A binder at this site on a tail assembly chaperone from Caudoviricetes faces a mixed chemical problem: the largely helical surface sets aromatic and aliphatic side chains among charged ones, so covering the nonpolar groups also means accommodating their polar neighbours. All structures and binding effects here are computed, and none was measured.

Target: MLDLAKIAVDPKLSQEGVWAEFWGGRFLLARRGPAYQARLGELYLEKKDLIKSDTKEGTEALMEIYQRSFADTVLLNWEGVSDEGVEIEFSPEAAFKVLSDPRLAELTTFLEQFSLNHSNYREAAEAEVADNVKSTAVS

Starting nanobody, numbered sequentially along its chain: EVKLVESGGGLVQPGGSLRLSCAASGSTYILDLMGWYRQTPGKQRDLVADILIIGNTLYGDSVKGRFTISRDNTKNTVYLQMNSLKPEDTAVYYCYGHRGFLPGYWGQGTQVTVSS

In silico complex, binder last:
Amino acid sequence: MLDLAKIAVDPKLSQEGVWAEFWGGRFLLARRGPAYQARLGELYLEKKDLIKSDTKEGTEALMEIYQRSFADTVLLNWEGVSDEGVEIEFSPEAAFKVLSDPRLAELTTFLEQFSLNHSNYREAAEAEVADNVKSTAVS
Amino acid sequence: EVKLVESGGGLVQPGGSLRLSCAASGSTYILDLMGWYRQTPGKQRDLVADILIIGNTLYGDSVKGRFTISRDNTKNTVYLQMNSLKPEDTAVYYCYGHRGFLPGYWGQGTQVTVSS
């Protein structure tokens, strides 16, 4: 029997985010949804003349609106992120730099897929994630 | 793995119409952007039209008013209605699709030829 309460996303988790772990770093991810799409639409309209051009700059602008929308609305914070041993404090600009680096495609794919998976934004899923993080730390 | 499968290309006389379709297969998610580019010999690919999941559209200047893009998000499919076709519309038409900031997907292309 389907219990709708068990499959429903939690609005608080969707908006405030859920911590995801990748290679020992932690990323606070809102659920990718209406806010992301609205911001994407705003950026698309802002860049429309450049995007419709048949130039390299137009193609790059198209990629950047996705990266910027995600940095603005989905990736809310991180902890335990460094580059060559130097810790990087979270900021929207640092987030954009990471999201736009093609060498980091495995990380950015993980972040996007996590934010689209409704099972990560259910009340039971938050409890399960917390247990998994604790188990990993105990090692 | 997402694959884009185009259909609907062919040969048509000037003033005629064609309707292109492109379905995204192998995807468990709806693409944020779908659209069409075209390429004539010796030129770069030009944007023909694209459409966001939320319905915003963009058209190339040379096709505005003659072409209409639409999408069916339940089928992850984009359509291009091409009316009042001119010889200048002759090109290989590529379906393009995008989800987030990951590299986009390209179809293999379909030939559209507008000739007497």

Trial 1 changes binder Asp32 to Glu, Arg99 to His and Phe101 to Tyr. Asp32 forms a salt bridge with target Arg32, Arg99 lies against target Leu116, and Phe101 nestles among target Tyr66, Gln67, Phe70, Leu99 and Thr108. Computed binding goes down. With no reliable pose, the cause cannot be assigned.

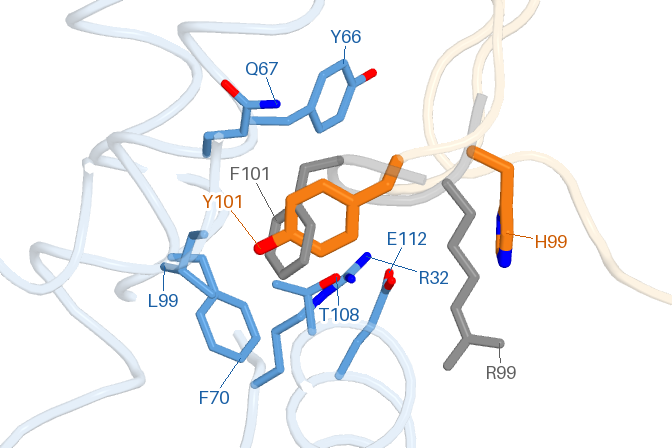
Phe101 to Tyr and Arg99 to His near target Arg32, Tyr66 and Phe70, with old side chains gray, new ones orange and target residues blue. The close-ups each come from a single predicted structure, whose polar contacts are dashed; the discussion ignores those that don't recur across predictions.

Trial 2 changes Leu52 to Tyr in CDR2, where the leucine rests on target Leu40 and Tyr44. The mutation is predicted to impair binding. No dependable pose emerges, but a phenol ring is plausibly too bulky here.

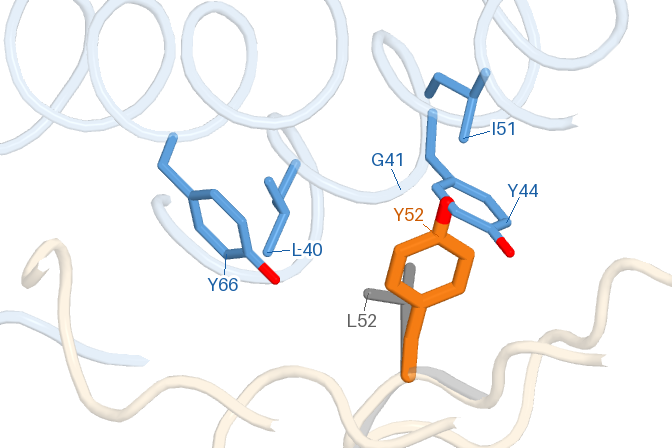
Leu52 to Tyr, overlaid on the earlier pose, near target Leu40 and Tyr44.

Trial 3 combines Asp32 to Asn, Gly100 to Leu and Leu102 to Gly. Besides its salt bridge, Asp32 hydrogen-bonds to target Gln37; the Gly100 backbone bonds to target Glu112, and Leu102 only grazes the surface. Predicted affinity decreases. The pose is uncertain, and either the lost charge or the reshaped CDR3 could be responsible.

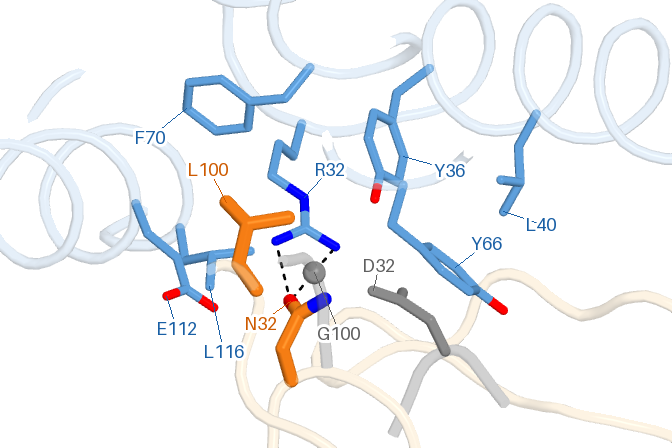
Gly100 to Leu and Asp32 to Asn near target Arg32, Tyr66 and Glu112.

Trial 4 makes Leu58 to Asn, Phe101 to Leu and Leu102 to Gln. Leu58 covers target Tyr44, Lys48, Ile51 and Lys52, Phe101 occupies the patch around target Phe70, and Leu102 is loosely engaged. The set is predicted to improve binding and becomes the best design so far. Asn58 keeps those neighbours except Ile51. Leu101 stays on target Tyr66, Gln67 and Phe70 and adds a backbone hydrogen bond to Glu112, while Gln102 bonds to target Thr109. Binder Tyr29 now reaches target Leu116, and Asp32 is no longer close to the like charge of Glu112. A better-seated CDR3 may explain the gain, though no mutation is isolated.

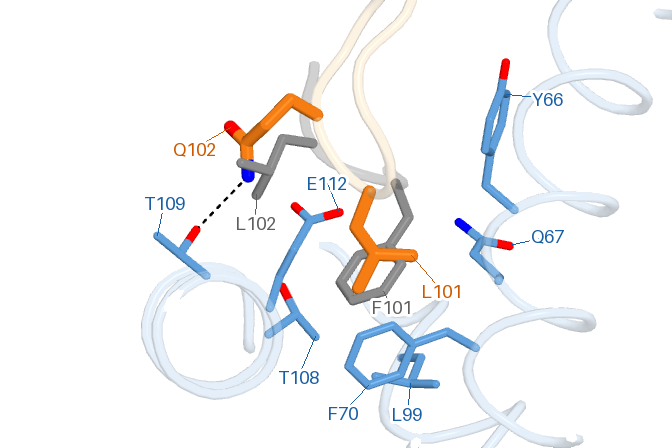
Phe101 to Leu and Leu102 to Gln near target Phe70, Thr109 and Glu112.

Trial 5 changes His98 to Trp, at a CDR3 position touching target Met63 and Tyr66. Computed binding goes down sharply. The complex cannot be modelled with confidence; the indole probably exceeds the available room.

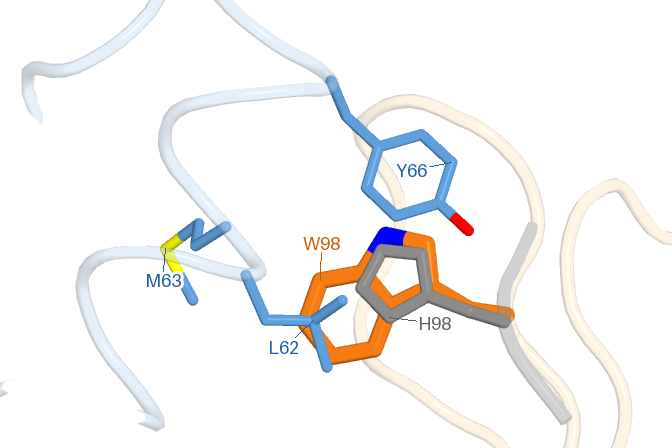
His98 to Trp beside target Leu62, Met63 and Tyr66.

Trial 6 introduces Tyr59 to Gln, His98 to Val and Gly100 to Tyr. Tyr59 brushes target Lys52, His98 meets target Met63 and Tyr66, and Gly100 now lightly touches target Arg32, Tyr36, Tyr66 and Glu112. The combination is predicted to be very harmful. No pose is trustworthy, although crowding by a ring in place of glycine is one possible cause.

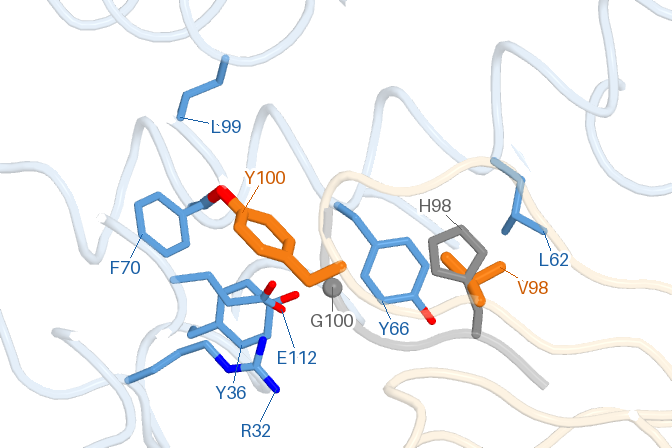
Gly100 to Tyr and His98 to Val near target Tyr36, Tyr66 and Glu112.

Trial 7 makes Tyr29 to Leu, Asn56 to Gln and Gln102 to Leu. Tyr29 leans on target Leu116, Asn56 skims target Gly41, and Gln102 bonds to target Thr109. Predicted affinity decreases. Gln56 reaches target Gly41 and Leu45, and Leu102 lies against Thr109, but Leu29 finds no stable partner. Uncovering Leu116 or losing the hydrogen bond may outweigh the added packing.

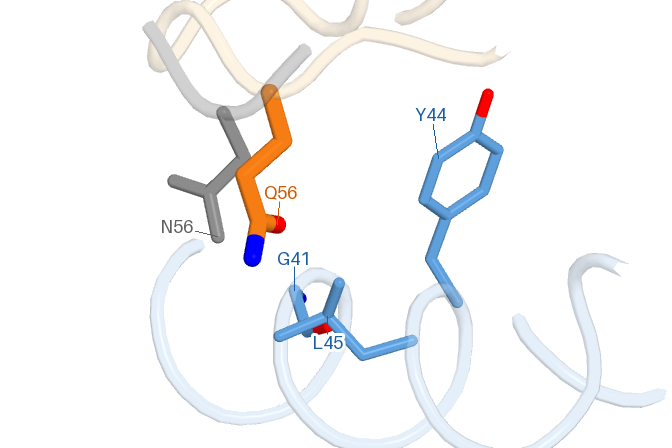
Asn56 to Gln beside target Gly41, Tyr44 and Leu45.

Trial 8 combines Tyr29 to Met, Asp32 to Thr and Gly100 to Tyr. Tyr29 covers target Leu116, Asp32 engages target Arg32, Gln37, Leu40 and Tyr66, and Gly100 makes only glancing contact. A large loss of binding is predicted. The pose is unresolved, but threonine cannot form the salt bridge, and tyrosine may again crowd binder position 100.

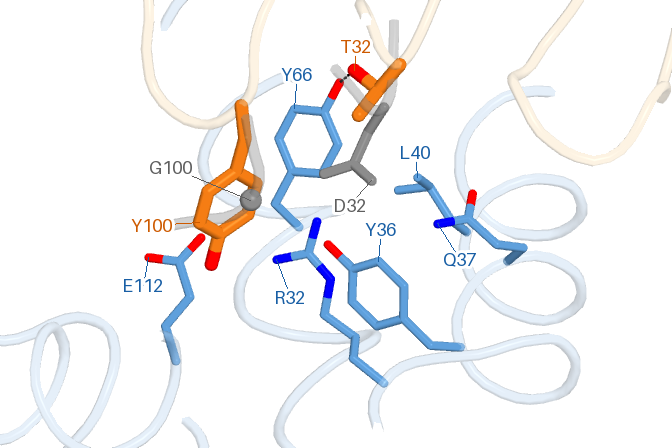
Asp32 to Thr and Gly100 to Tyr near target Arg32, Gln37 and Tyr66.

Trial 9 makes Tyr29 to Val, Ile53 to Ser and Arg99 to Tyr. Tyr29 and Ile53 contact target Leu116 and Gln37, respectively, while Arg99 now just grazes target Glu112. Computed binding is essentially unchanged, and the mutations are not kept. Val29 disengages and Ser53 scarcely reaches Gln37, but Tyr99 settles against target Arg32 and Leu116, perhaps offsetting those losses.

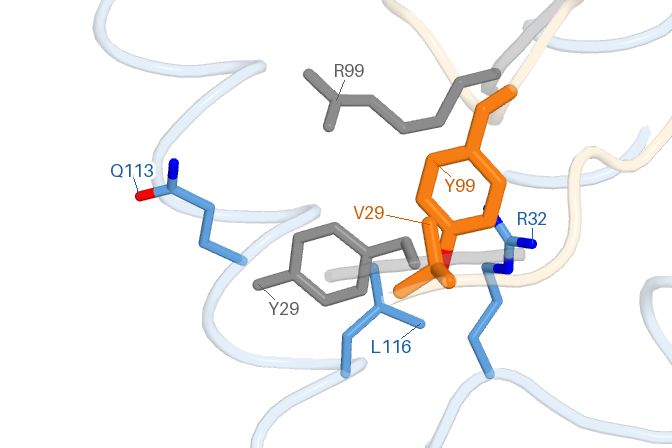
Arg99 to Tyr and Tyr29 to Val near target Arg32, Gln113 and Leu116.

Trial 10 changes Asn56 to Leu, at the CDR2 position that skims target Gly41. Predicted affinity increases greatly, making this the best design so far. Leu56 fits against target Gly41, Tyr44 and Leu45. Glycine leaves an opening on the helix face, flanked by nonpolar groups, and leucine probably fills it without the cost of burying an amide. Gln56 in trial 7 reached only part of this patch.

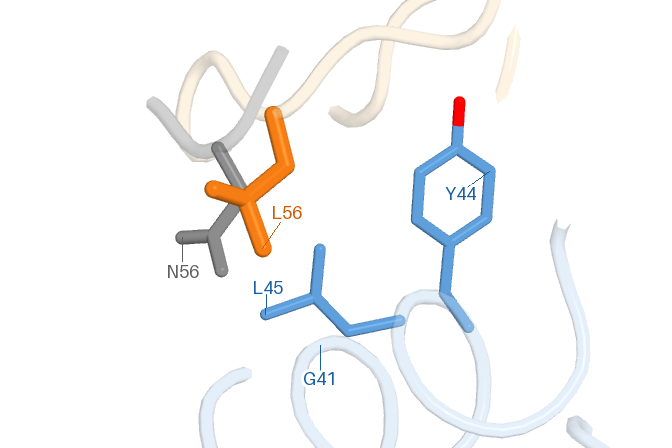
Asn56 to Leu beside target Gly41, Tyr44 and Leu45.

Trial 11 introduces His98 to Val, Arg99 to Leu and Gln102 to Leu. His98 touches target Met63 and Tyr66, Arg99 sits near the like charge of target Arg32, and Gln102 bonds to target Thr109 and Glu112. Computed binding goes up, and all three mutations are carried forward. Val98 retains Tyr66, Leu99 covers target Leu116, Leu102 lies along Thr109 and Glu112, and binder Leu33 gains target Tyr44. Trading repulsion for nonpolar contact is a plausible reason, though the credit cannot be divided. Val98 and Leu102 each appeared in an unfavorable set earlier, which shows how little a grouped result says about one member.

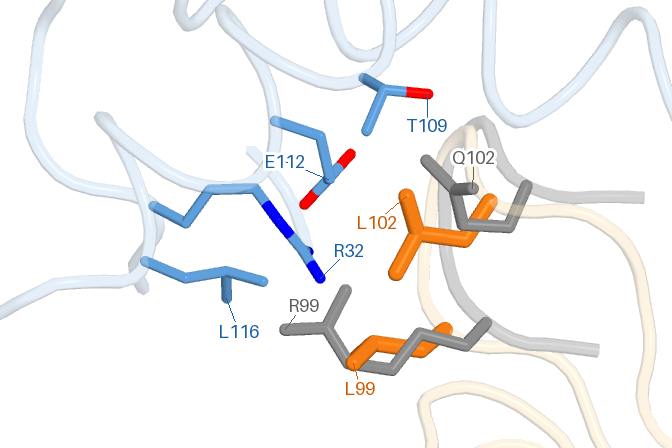
Gln102 to Leu and Arg99 to Leu near target Arg32, Thr109, Glu112 and Leu116.

Trial 12 makes Asp32 to Trp, Val98 to Met and Leu102 to Thr. Asp32 pairs with target Arg32 and Gln37, Val98 touches target Tyr66, and Leu102 meets target Thr109 and Glu112. These mutations are predicted to impair binding severely. No credible pose results; replacing the salt-bridging carboxylate with a large ring is a likely contributor.

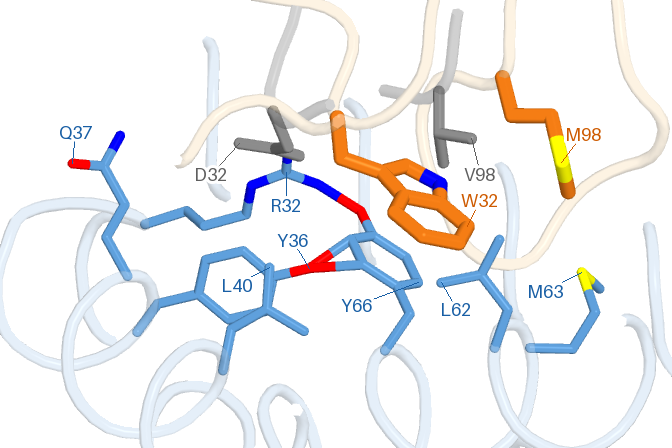
Asp32 to Trp and Val98 to Met near target Arg32, Gln37 and Tyr66.

Trial 13 changes Ile54 to Val, where the isoleucine brushes target Gln37 and Gly41. The mutation is predicted to be harmless but brings no gain and is not kept. Val54 still grazes Gln37, suggesting that the missing methyl group contributed little.

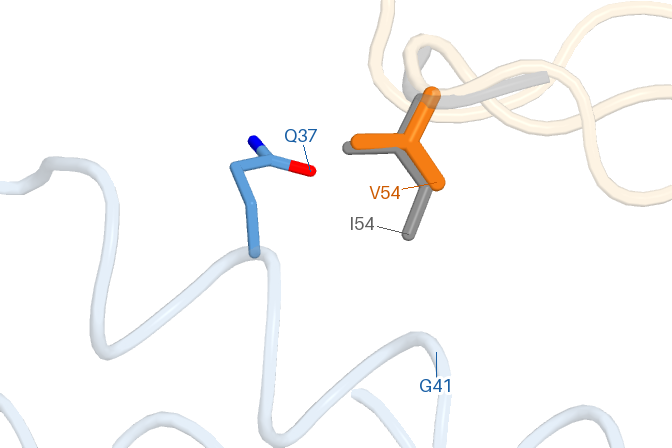
Ile54 to Val beside target Gln37 and Gly41.

Trial 14 combines Tyr29 to Val, Leu52 to Glu and Gly100 to Asp. Tyr29 rests on target Leu116, Leu52 on target Leu40 and Tyr44, and Gly100 lies near target Glu112. Predicted affinity decreases steeply. The pose is unreliable, but one new carboxylate would face a nonpolar patch and the other could approach a like charge.

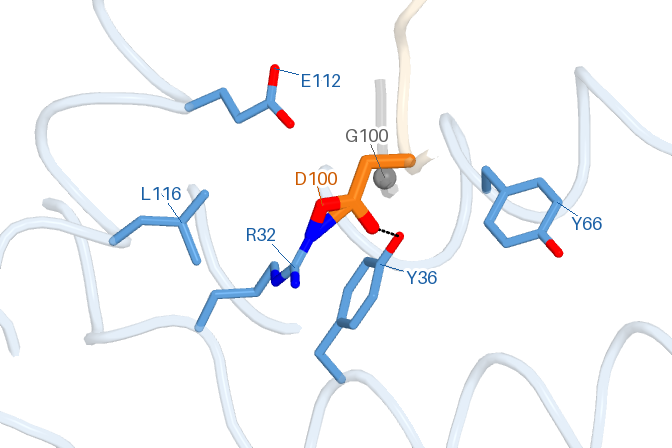
Gly100 to Asp near target Arg32, Tyr36 and Glu112.

Trial 15 makes Leu52 to Ile, Thr57 to Trp and Tyr96 to Val. Leu52 contacts target Leu40 and Tyr44, the Thr57 backbone bonds to target Lys48, and Tyr96 touches target Leu62. Computed binding holds roughly level, so the best design so far stands. Ile52 keeps Tyr44, Val96 disengages, and Trp57 preserves the backbone bond, which needs no particular side chain. Binder Asp32 gains target Leu40 but loses Gln37, and Leu33 leaves Tyr44. The contacts do not explain why these losses cost so little.

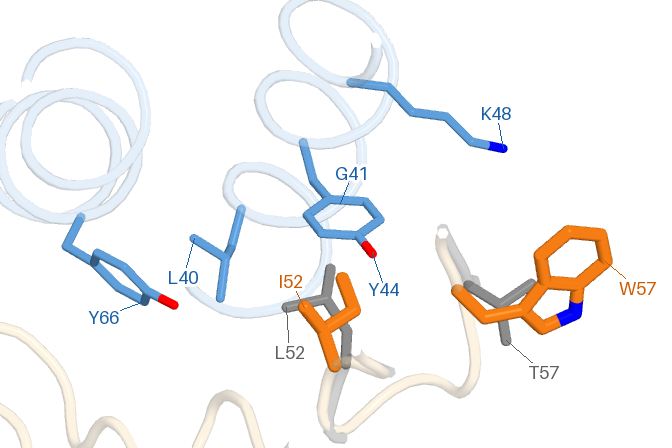
Leu52 to Ile and Thr57 to Trp near target Leu40, Tyr44 and Lys48.

Trial 16 introduces Tyr29 to Thr, Leu52 to Asn and Gly100 to Arg. Tyr29 covers target Leu116, Leu52 meets target Leu40 and Tyr44, and Gly100 sits near target Arg32 and Glu112. Computed binding goes down markedly. No firm pose is available, though a polar group at binder position 52 and a long cation at 100 could both fit poorly.

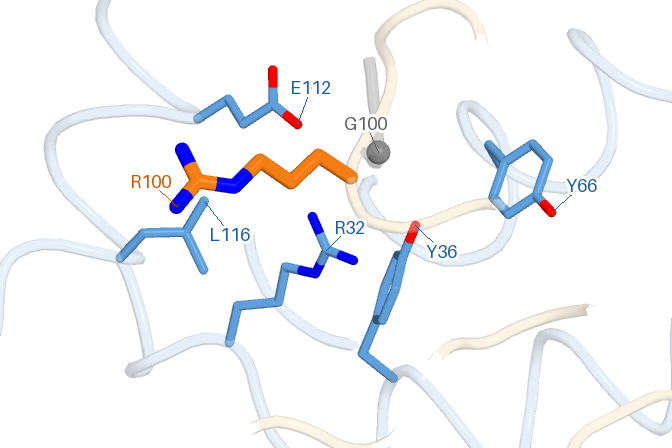
Gly100 to Arg near target Arg32, Tyr36 and Glu112.

The best design overall comes from trial 11, with a confidently modelled interface and much stronger predicted binding than the start. It carries Asn56 to Leu, Leu58 to Asn, His98 to Val, Arg99 to Leu and Phe101 to Leu, with Leu102 restored.

Final sequence: EVKLVESGGGLVQPGGSLRLSCAASGSTYILDLMGWYRQTPGKQRDLVADILIIGLTNYGDSVKGRFTISRDNTKNTVYLQMNSLKPEDTAVYYCYGVLGLLPGYWGQGTQVTVSS

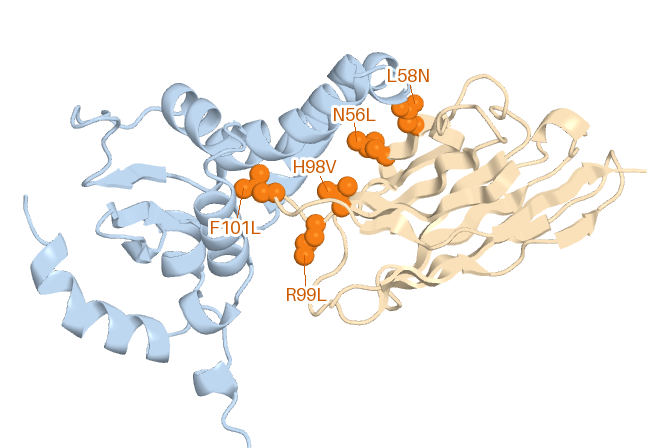
The final complex, with the target pale blue, the binder pale orange and side chains that differ from the start as orange spheres.

The predictions favor compact nonpolar side chains around a few polar anchors. The clearest preference is leucine at binder position 56, over target Gly41, Tyr44 and Leu45. Nearby, position 52 suits leucine or isoleucine against target Tyr44, which also hydrogen-bonds to binder Asp50 and Asn58. In CDR3, the favored set is Val98 and Leu101 on target Tyr66, the latter also on Phe70, with Leu99 on target Leu116 and Leu102 along target Thr109 and Glu112. Binder Tyr29 helps cover Leu116, while position 54 tolerates trimming.

The modelled salt bridges join binder Asp32 to target Arg32 and the untested binder Asp61 to target Lys52. Every variant replacing Asp32 or Gly100 is predicted to bind worse, so both are best retained, although neither was changed alone. The predictions argue directly against tyrosine at binder position 52 and tryptophan at 98, and more tentatively against polar groups at 52 and a positive charge at 99 beside target Arg32.